Interviewer: What is the target, and where does the binder sit?

Designer: It is a thioredoxin domain-containing protein from Burkholderiales. A 65-residue minibinder lays its strands across a site made of helices and loops. Every structure and binding effect we discuss is a model's prediction, and none is an experimental finding.

Interviewer: The target sequence is: MLWRDAMAAGEASYTVSPWQGATPVFETLDTTGKTWRLADLKGRAVLINFWASWCEPCRAEMPTLQQIADLYGPDKLLVLALNYKEHPRRAIQFAATTGLSLPVLLDSQGQTAGAWGVKVFPTTVLIDRQGRPRQRVQGEVDWTGAPAAQLIAALLAY

The binder starts as: MDKKKLEELKKFLKKKFKDVDVFIFDNGKYRIWIFSPEGEEVKKAVKEFLKDEKDYELIIIPFKR

The two are predicted to dock like this:
């Protein structure tokens, strides 16, 4: 499909802002019972994607997150899908029905979203290989597009 | 642009450049990701190869994957 205006360069509306302040603690269970700690992930760039099953733009971007995770591999770029304030059963069902193979983490009480200042969904926090959050991306993104490619390339350069 | 043209592109680039990895996504629009240390030369070659094509996005990463 051909785009008729300047919005063709940015199909989905999203904002990118620099991370400000200290790195909050990140320690969260996934749907298999594994504990994920940000401190244990140094050496890899990390995308923490905050999502919920009722959030249509979250669901719409998720396949592109899977695609970019597969492209780089988890040793270089780890993508964590952190489920916001839903019963673990719902997060598990979503992953099963959509074929998502990203680690699905559980923020059942919203504690992690709160600590990370996440109020808009979807939000993806971009964390460099030293474990430092660099950017916050609010809104739906095609993670296989050129703007996202530039964000990831810059992230990997830290 | 069709899948046959994209496969020809992959073969062309792998013959012309020693270190090139090509990944193509179709999310309503073809997005062509290419990893190569010869990024600028690869970019020129792709633009010439696809000179008659529209509705694609080219992403060149100037490093090996």

What touches what?

Designer: The binder's Phe23, Phe25, Trp33 and Phe35 gather around target Leu71. Binder Asn27, Arg31, Glu57 and Ile59 meet the target stretch from Asp142 to Ala149, and binder Arg65 reaches target Leu71 and Lys76. Each variant carries a swap in the binder and is compared with the reference, the best design so far.

Interviewer: Does Val20Ile make the binder stickier?

Designer: No, it is predicted to be about equally sticky. Neither side chain keeps in contact with the target from this loop position, so the extra carbon probably has nothing to act on.

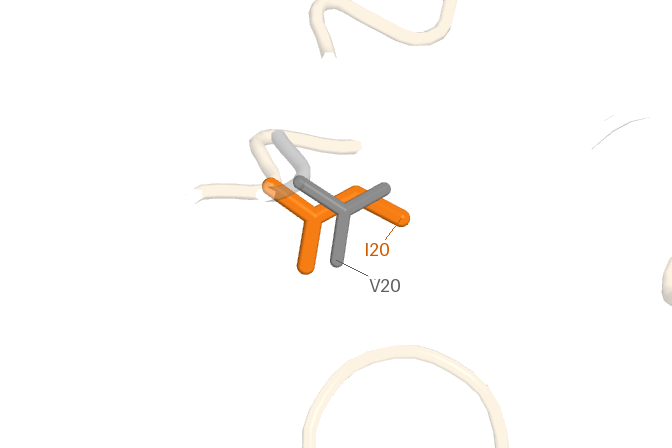
Val20Ile, with the old side chain gray and the new one orange; target residues, blue in these close-ups, are too distant to appear here. The close-ups each come from a single predicted structure, whose polar contacts are dashed; the text counts only contacts that most of the models share.

Interviewer: Is Trp33Ile beneficial, detrimental or neutral?

Designer: Detrimental, in the prediction. From the second strand, tryptophan nestles against target Ile68, Leu71, Tyr72, Thr144 and Ala149, and hydrogen-bonds to the Thr144 backbone. With isoleucine, the binder cannot be placed reliably. A smaller hydrophobic side chain with no hydrogen-bond donor seems insufficient.

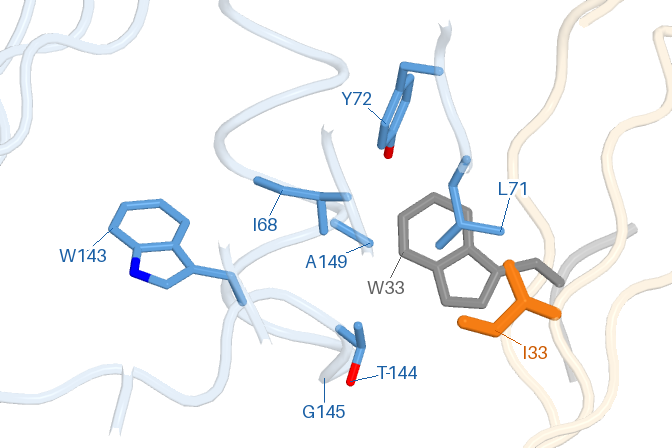
Trp33Ile among target residues including Ile68, Leu71, Tyr72 and Thr144.

Interviewer: Is the Arg31Thr variant worth pursuing?

Designer: No, it is expected to bind far worse. Arginine, also on the second strand, forms a salt bridge with target Asp142 and lies along Thr144 and Gly145. The variant's placement is uncertain, but threonine is plausibly too short to reach the aspartate.

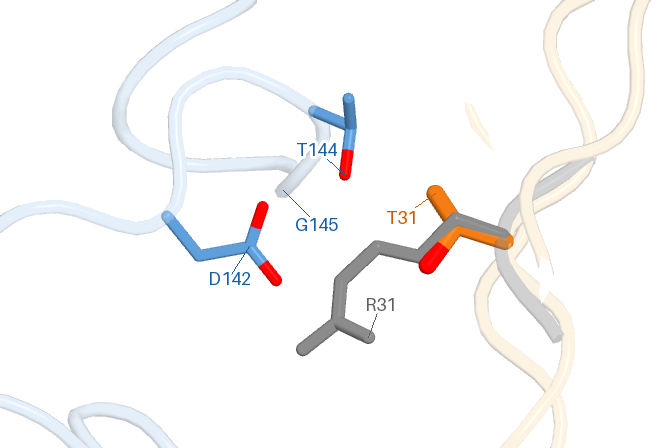
Arg31Thr overlaid on the reference pose, with target Asp142, Thr144 and Gly145.

Interviewer: Is Asp55His good or bad for binding?

Designer: Neither, as modelled. This loop residue makes no lasting contact with the target in either form, which may be why removing its negative charge matters little.

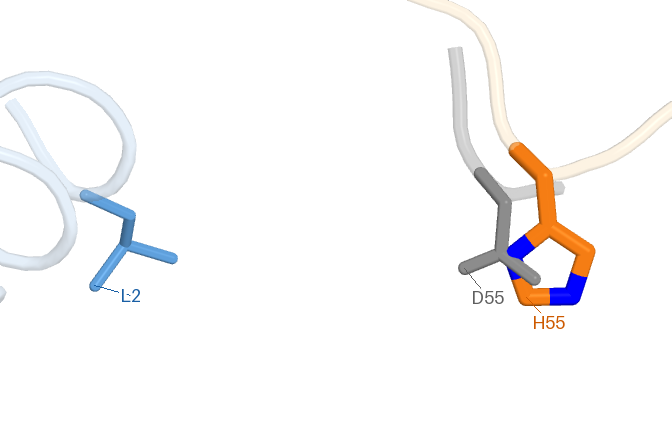
Asp55His with target Leu2.

Interviewer: Will Asp55Glu let the binder engage more strongly?

Designer: No, about as strongly, by the prediction. Glutamate keeps the charge and adds length, yet still finds no stable partner on the target. The starting design remains the reference.

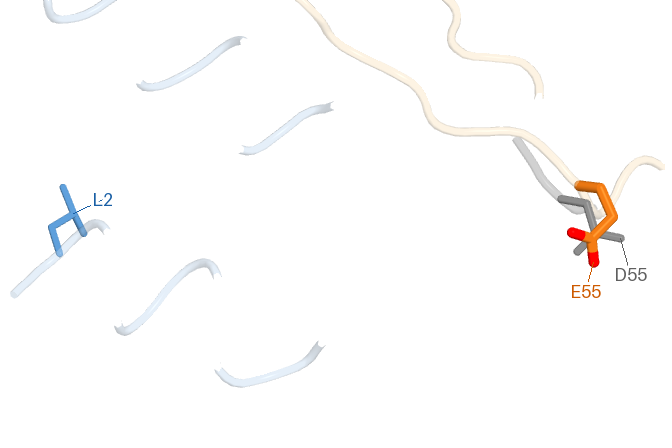
Asp55Glu with target Leu2.

Interviewer: Does Trp33Val strengthen binding?

Designer: No, predicted binding gets much weaker, and no dependable pose emerges. Valine is smaller even than isoleucine, so it likely replaces less of the ring's surface against target Leu71 and Tyr72, and it cannot supply the hydrogen bond to Thr144 either.

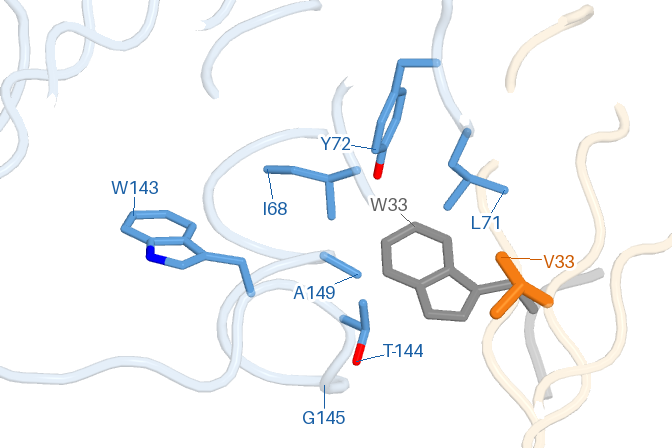
Trp33Val among target residues including Ile68, Leu71, Tyr72 and Thr144.

Interviewer: Does Phe23His make the binder stickier?

Designer: Yes, it is computed to be stickier, and it becomes the reference. Both rings rest on target Leu71 from the first strand, so the contacts don't explain the gain. A smaller, more polar ring may suit this spot, but that is conjecture.

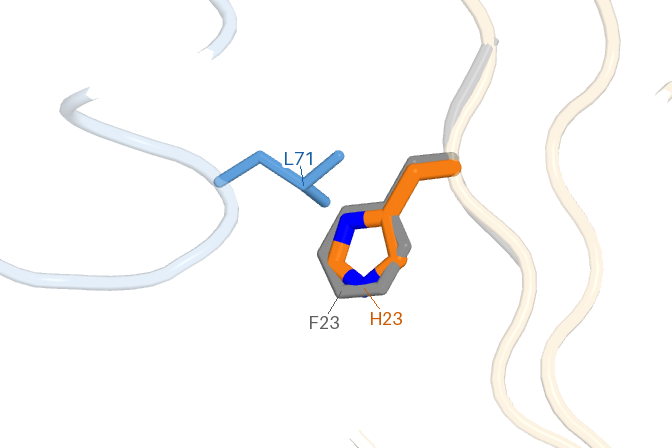
Phe23His beside target Leu71.

Interviewer: Which label fits Phe25Asn: beneficial, detrimental or neutral?

Designer: Detrimental, with a large predicted loss. Phenylalanine on the first strand covers target Gln67, Leu71 and Thr144. The variant has no trustworthy pose, and I infer that a small amide cannot replace that broad nonpolar face.

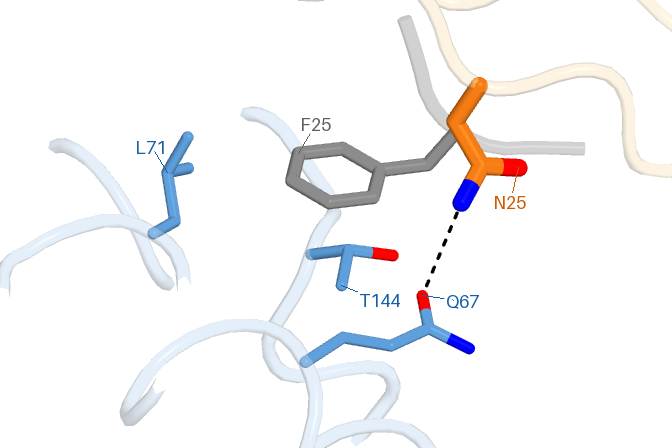
Phe25Asn with target Gln67, Leu71 and Thr144.

Interviewer: Is Trp33Asn worth pursuing for binding?

Designer: No, it is predicted to bind far worse. In this reference, tryptophan meets target Leu71, Tyr72, Thr144 and Ala149, while the variant's position is unresolved. Asparagine can donate a hydrogen bond, but that apparently counts for little without the ring's reach and bulk.

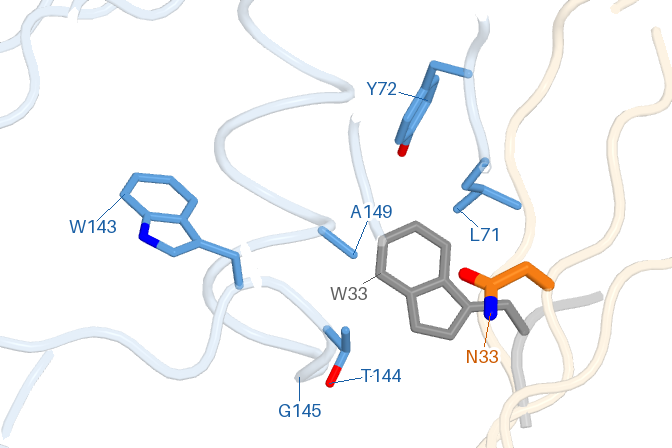
Trp33Asn among target residues including Leu71, Tyr72, Thr144 and Ala149.

Interviewer: Good or bad for binding: Phe25Glu?

Designer: Very bad, as modelled. The ring against target Gln67, Leu71 and Thr144 is gone, and the binder has no convincing placement. Burying a charge beside leucine could be costly, though neutral asparagine also fares badly, which points to the missing ring as the shared cause.

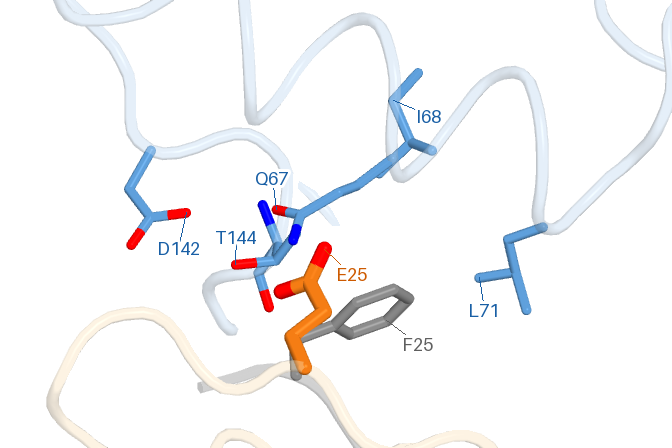
Phe25Glu overlaid on the reference pose, with target residues including Gln67, Leu71, Asp142 and Thr144.

Interviewer: Will Lys64Pro let the binder engage more strongly?

Designer: Yes, more strongly in the prediction, so Pro64 joins His23 in the reference. Both lysine and proline only graze target Lys76. Elsewhere, binder Arg31 loses touch with target Gly145, and binder Ile59 with target Ala149, so the contacts don't account for the gain. Proline restricts the backbone and might steady the binder's tail.

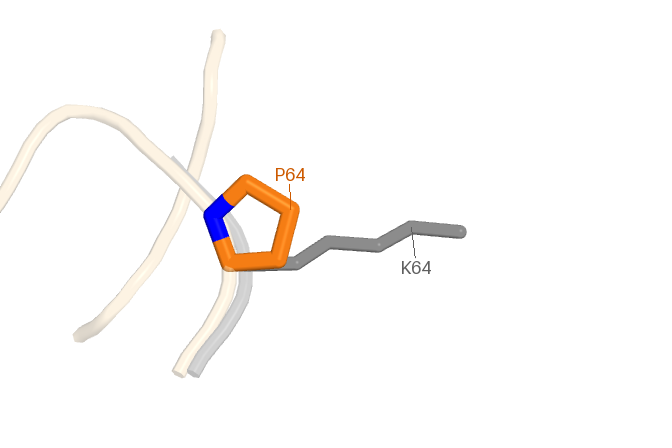
Lys64Pro, with no target residue near enough to draw.

Interviewer: Does Arg31His strengthen binding?

Designer: No, computed binding stays about the same, and the reference keeps arginine. Histidine replaces the salt bridge to target Asp142 with a hydrogen bond and sits against Thr144 and Gly145. Taken with the threonine variant, this suggests that reaching Asp142 with a polar group matters more than carrying a full charge.

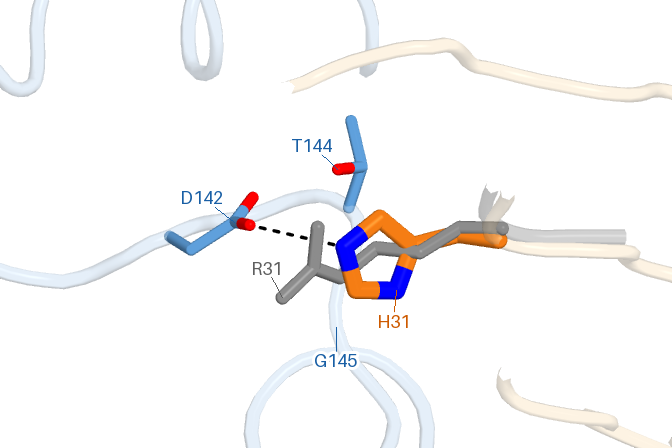
Arg31His with target Asp142, Thr144 and Gly145.

Interviewer: Does Arg65Phe make the binder stickier?

Designer: No, it is expected to be less sticky. At the binder's tip, phenylalanine still leans on target Leu71 and Tyr72 and keeps the backbone hydrogen bond to Lys76. However, arginine's hydrogen bond to the Leu71 backbone disappears, a likely cause of the loss. Packing also lapses between binder Phe35 and target Leu71, and between binder Glu57 and target Ala146.

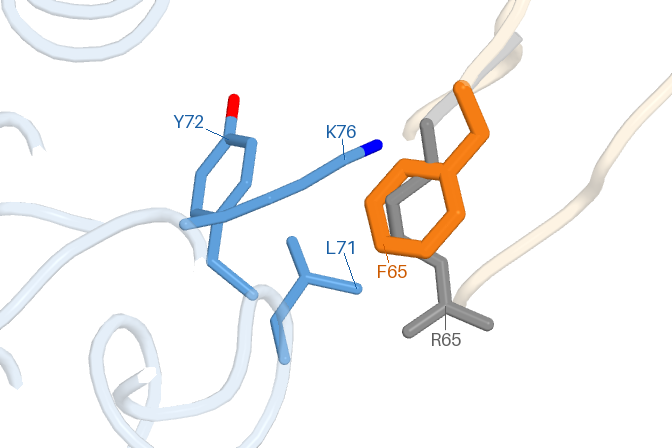
Arg65Phe with target Leu71, Tyr72 and Lys76.

Interviewer: Would you call Glu57Trp beneficial, detrimental or neutral?

Designer: Detrimental, the prediction says. Glutamate on the third strand touches target Ala146 and hydrogen-bonds to its backbone. Tryptophan gives that up to lie against Gly145, and its bulk seems a poor trade for a hydrogen-bond acceptor.

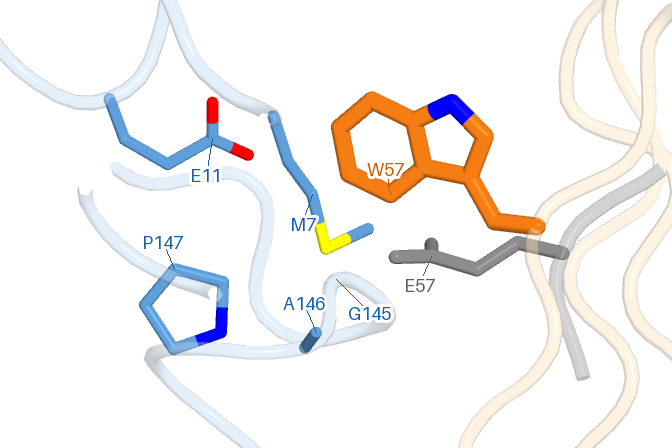
Glu57Trp with target Met7, Glu11, Gly145, Ala146 and Pro147.

Interviewer: Is the His23Phe variant worth pursuing?

Designer: No, it is modelled as binding worse, so histidine stays. Either ring contacts target Leu71, but with phenylalanine restored, binder Arg65 no longer rests against target Tyr72. The reversal supports the earlier preference for histidine, though the reason remains unclear.

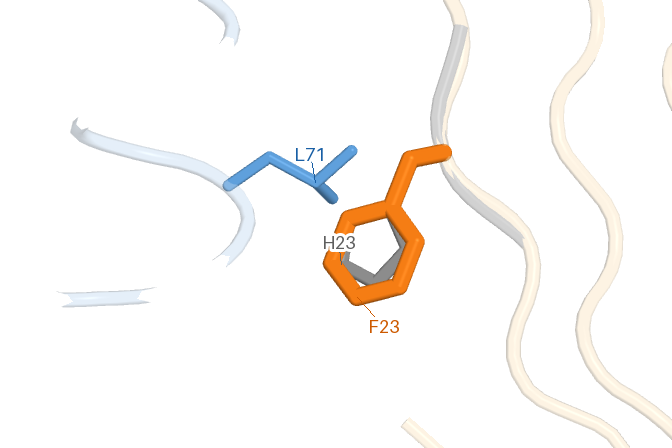
His23Phe beside target Leu71.

Interviewer: Is Phe63Glu good or bad for binding?

Designer: Good, by the prediction, and Glu63 enters the reference. Phenylalanine in this loop only brushes target Ala153, and glutamate has no persistent target contact. Meanwhile, binder Pro64 gains a backbone hydrogen bond to target Lys76, and binder Arg31 regains target Gly145. The benefit looks indirect, perhaps because a water-loving residue lets the tail settle differently.

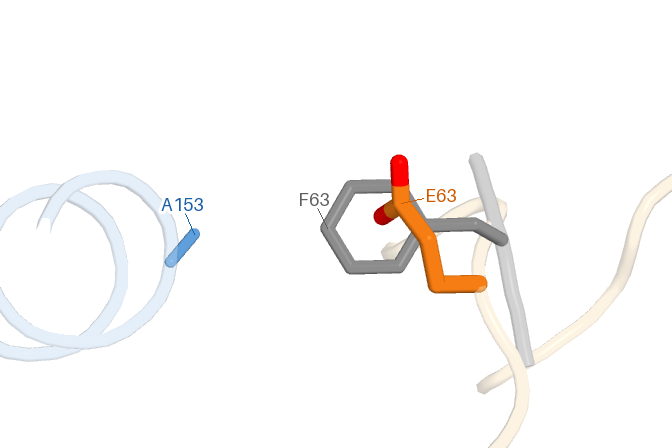
Phe63Glu with target Ala153.

Interviewer: On this reference, will Phe25Asn let the binder engage more strongly?

Designer: No, it is predicted to engage far less strongly. Without the ring over target Gln67, Leu71 and Thr144, the pose is again uncertain. The swaps in the tail apparently cannot make up for it.

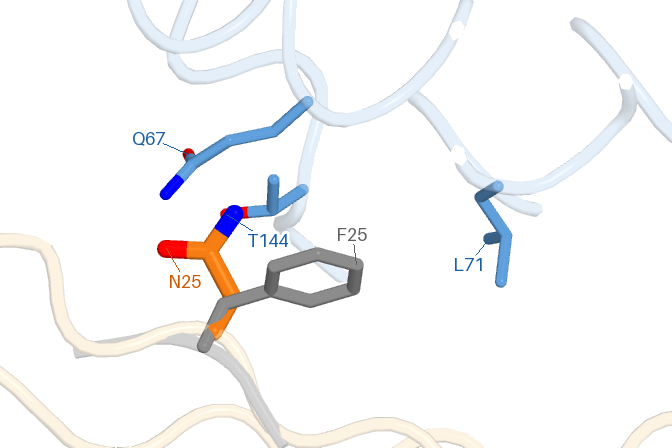
Phe25Asn overlaid on the reference pose, with target Gln67, Leu71 and Thr144.

Interviewer: Which design is best overall?

Designer: Phe23His/Phe63Glu/Lys64Pro, which is predicted to bind far better than the starting design and has a confidently modelled interface.

Its sequence is: MDKKKLEELKKFLKKKFKDVDVHIFDNGKYRIWIFSPEGEEVKKAVKEFLKDEKDYELIIIPEPR

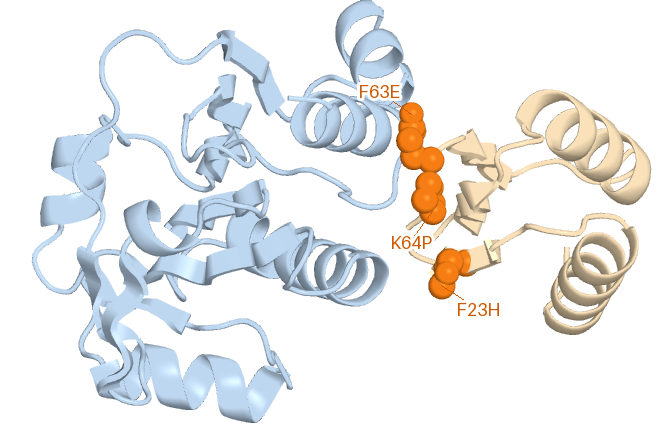
The whole final complex, with the target pale blue, the binder pale orange and the Phe23His/Phe63Glu/Lys64Pro side chains as orange spheres.

Interviewer: What does this target want from a binder?

Designer: The predictions favor an aromatic core around target Leu71 and Thr144: phenylalanine at binder position 25, and tryptophan at 33 with its hydrogen bond to the target backbone. Beside them, histidine is preferred to phenylalanine at 23. Binder Asn27, Phe35 and Ile59 also line the interface, though no swap tests them.

Around that core, they favor polar partners: arginine or histidine at 31 for target Asp142, glutamate at 57 for the target's Ala146 backbone, and arginine at 65 for its Leu71 backbone. In the binder's tail, they favor Glu63 and Pro64, with the proline's backbone meeting target Lys76.

The swaps at 20 and 55 make little predicted difference. The changes to avoid, by these predictions, are smaller aliphatic or polar residues at 33, asparagine or glutamate at 25, a short side chain like threonine at 31, and bulky aromatics in place of the hydrogen-bonding residues at 57 and 65.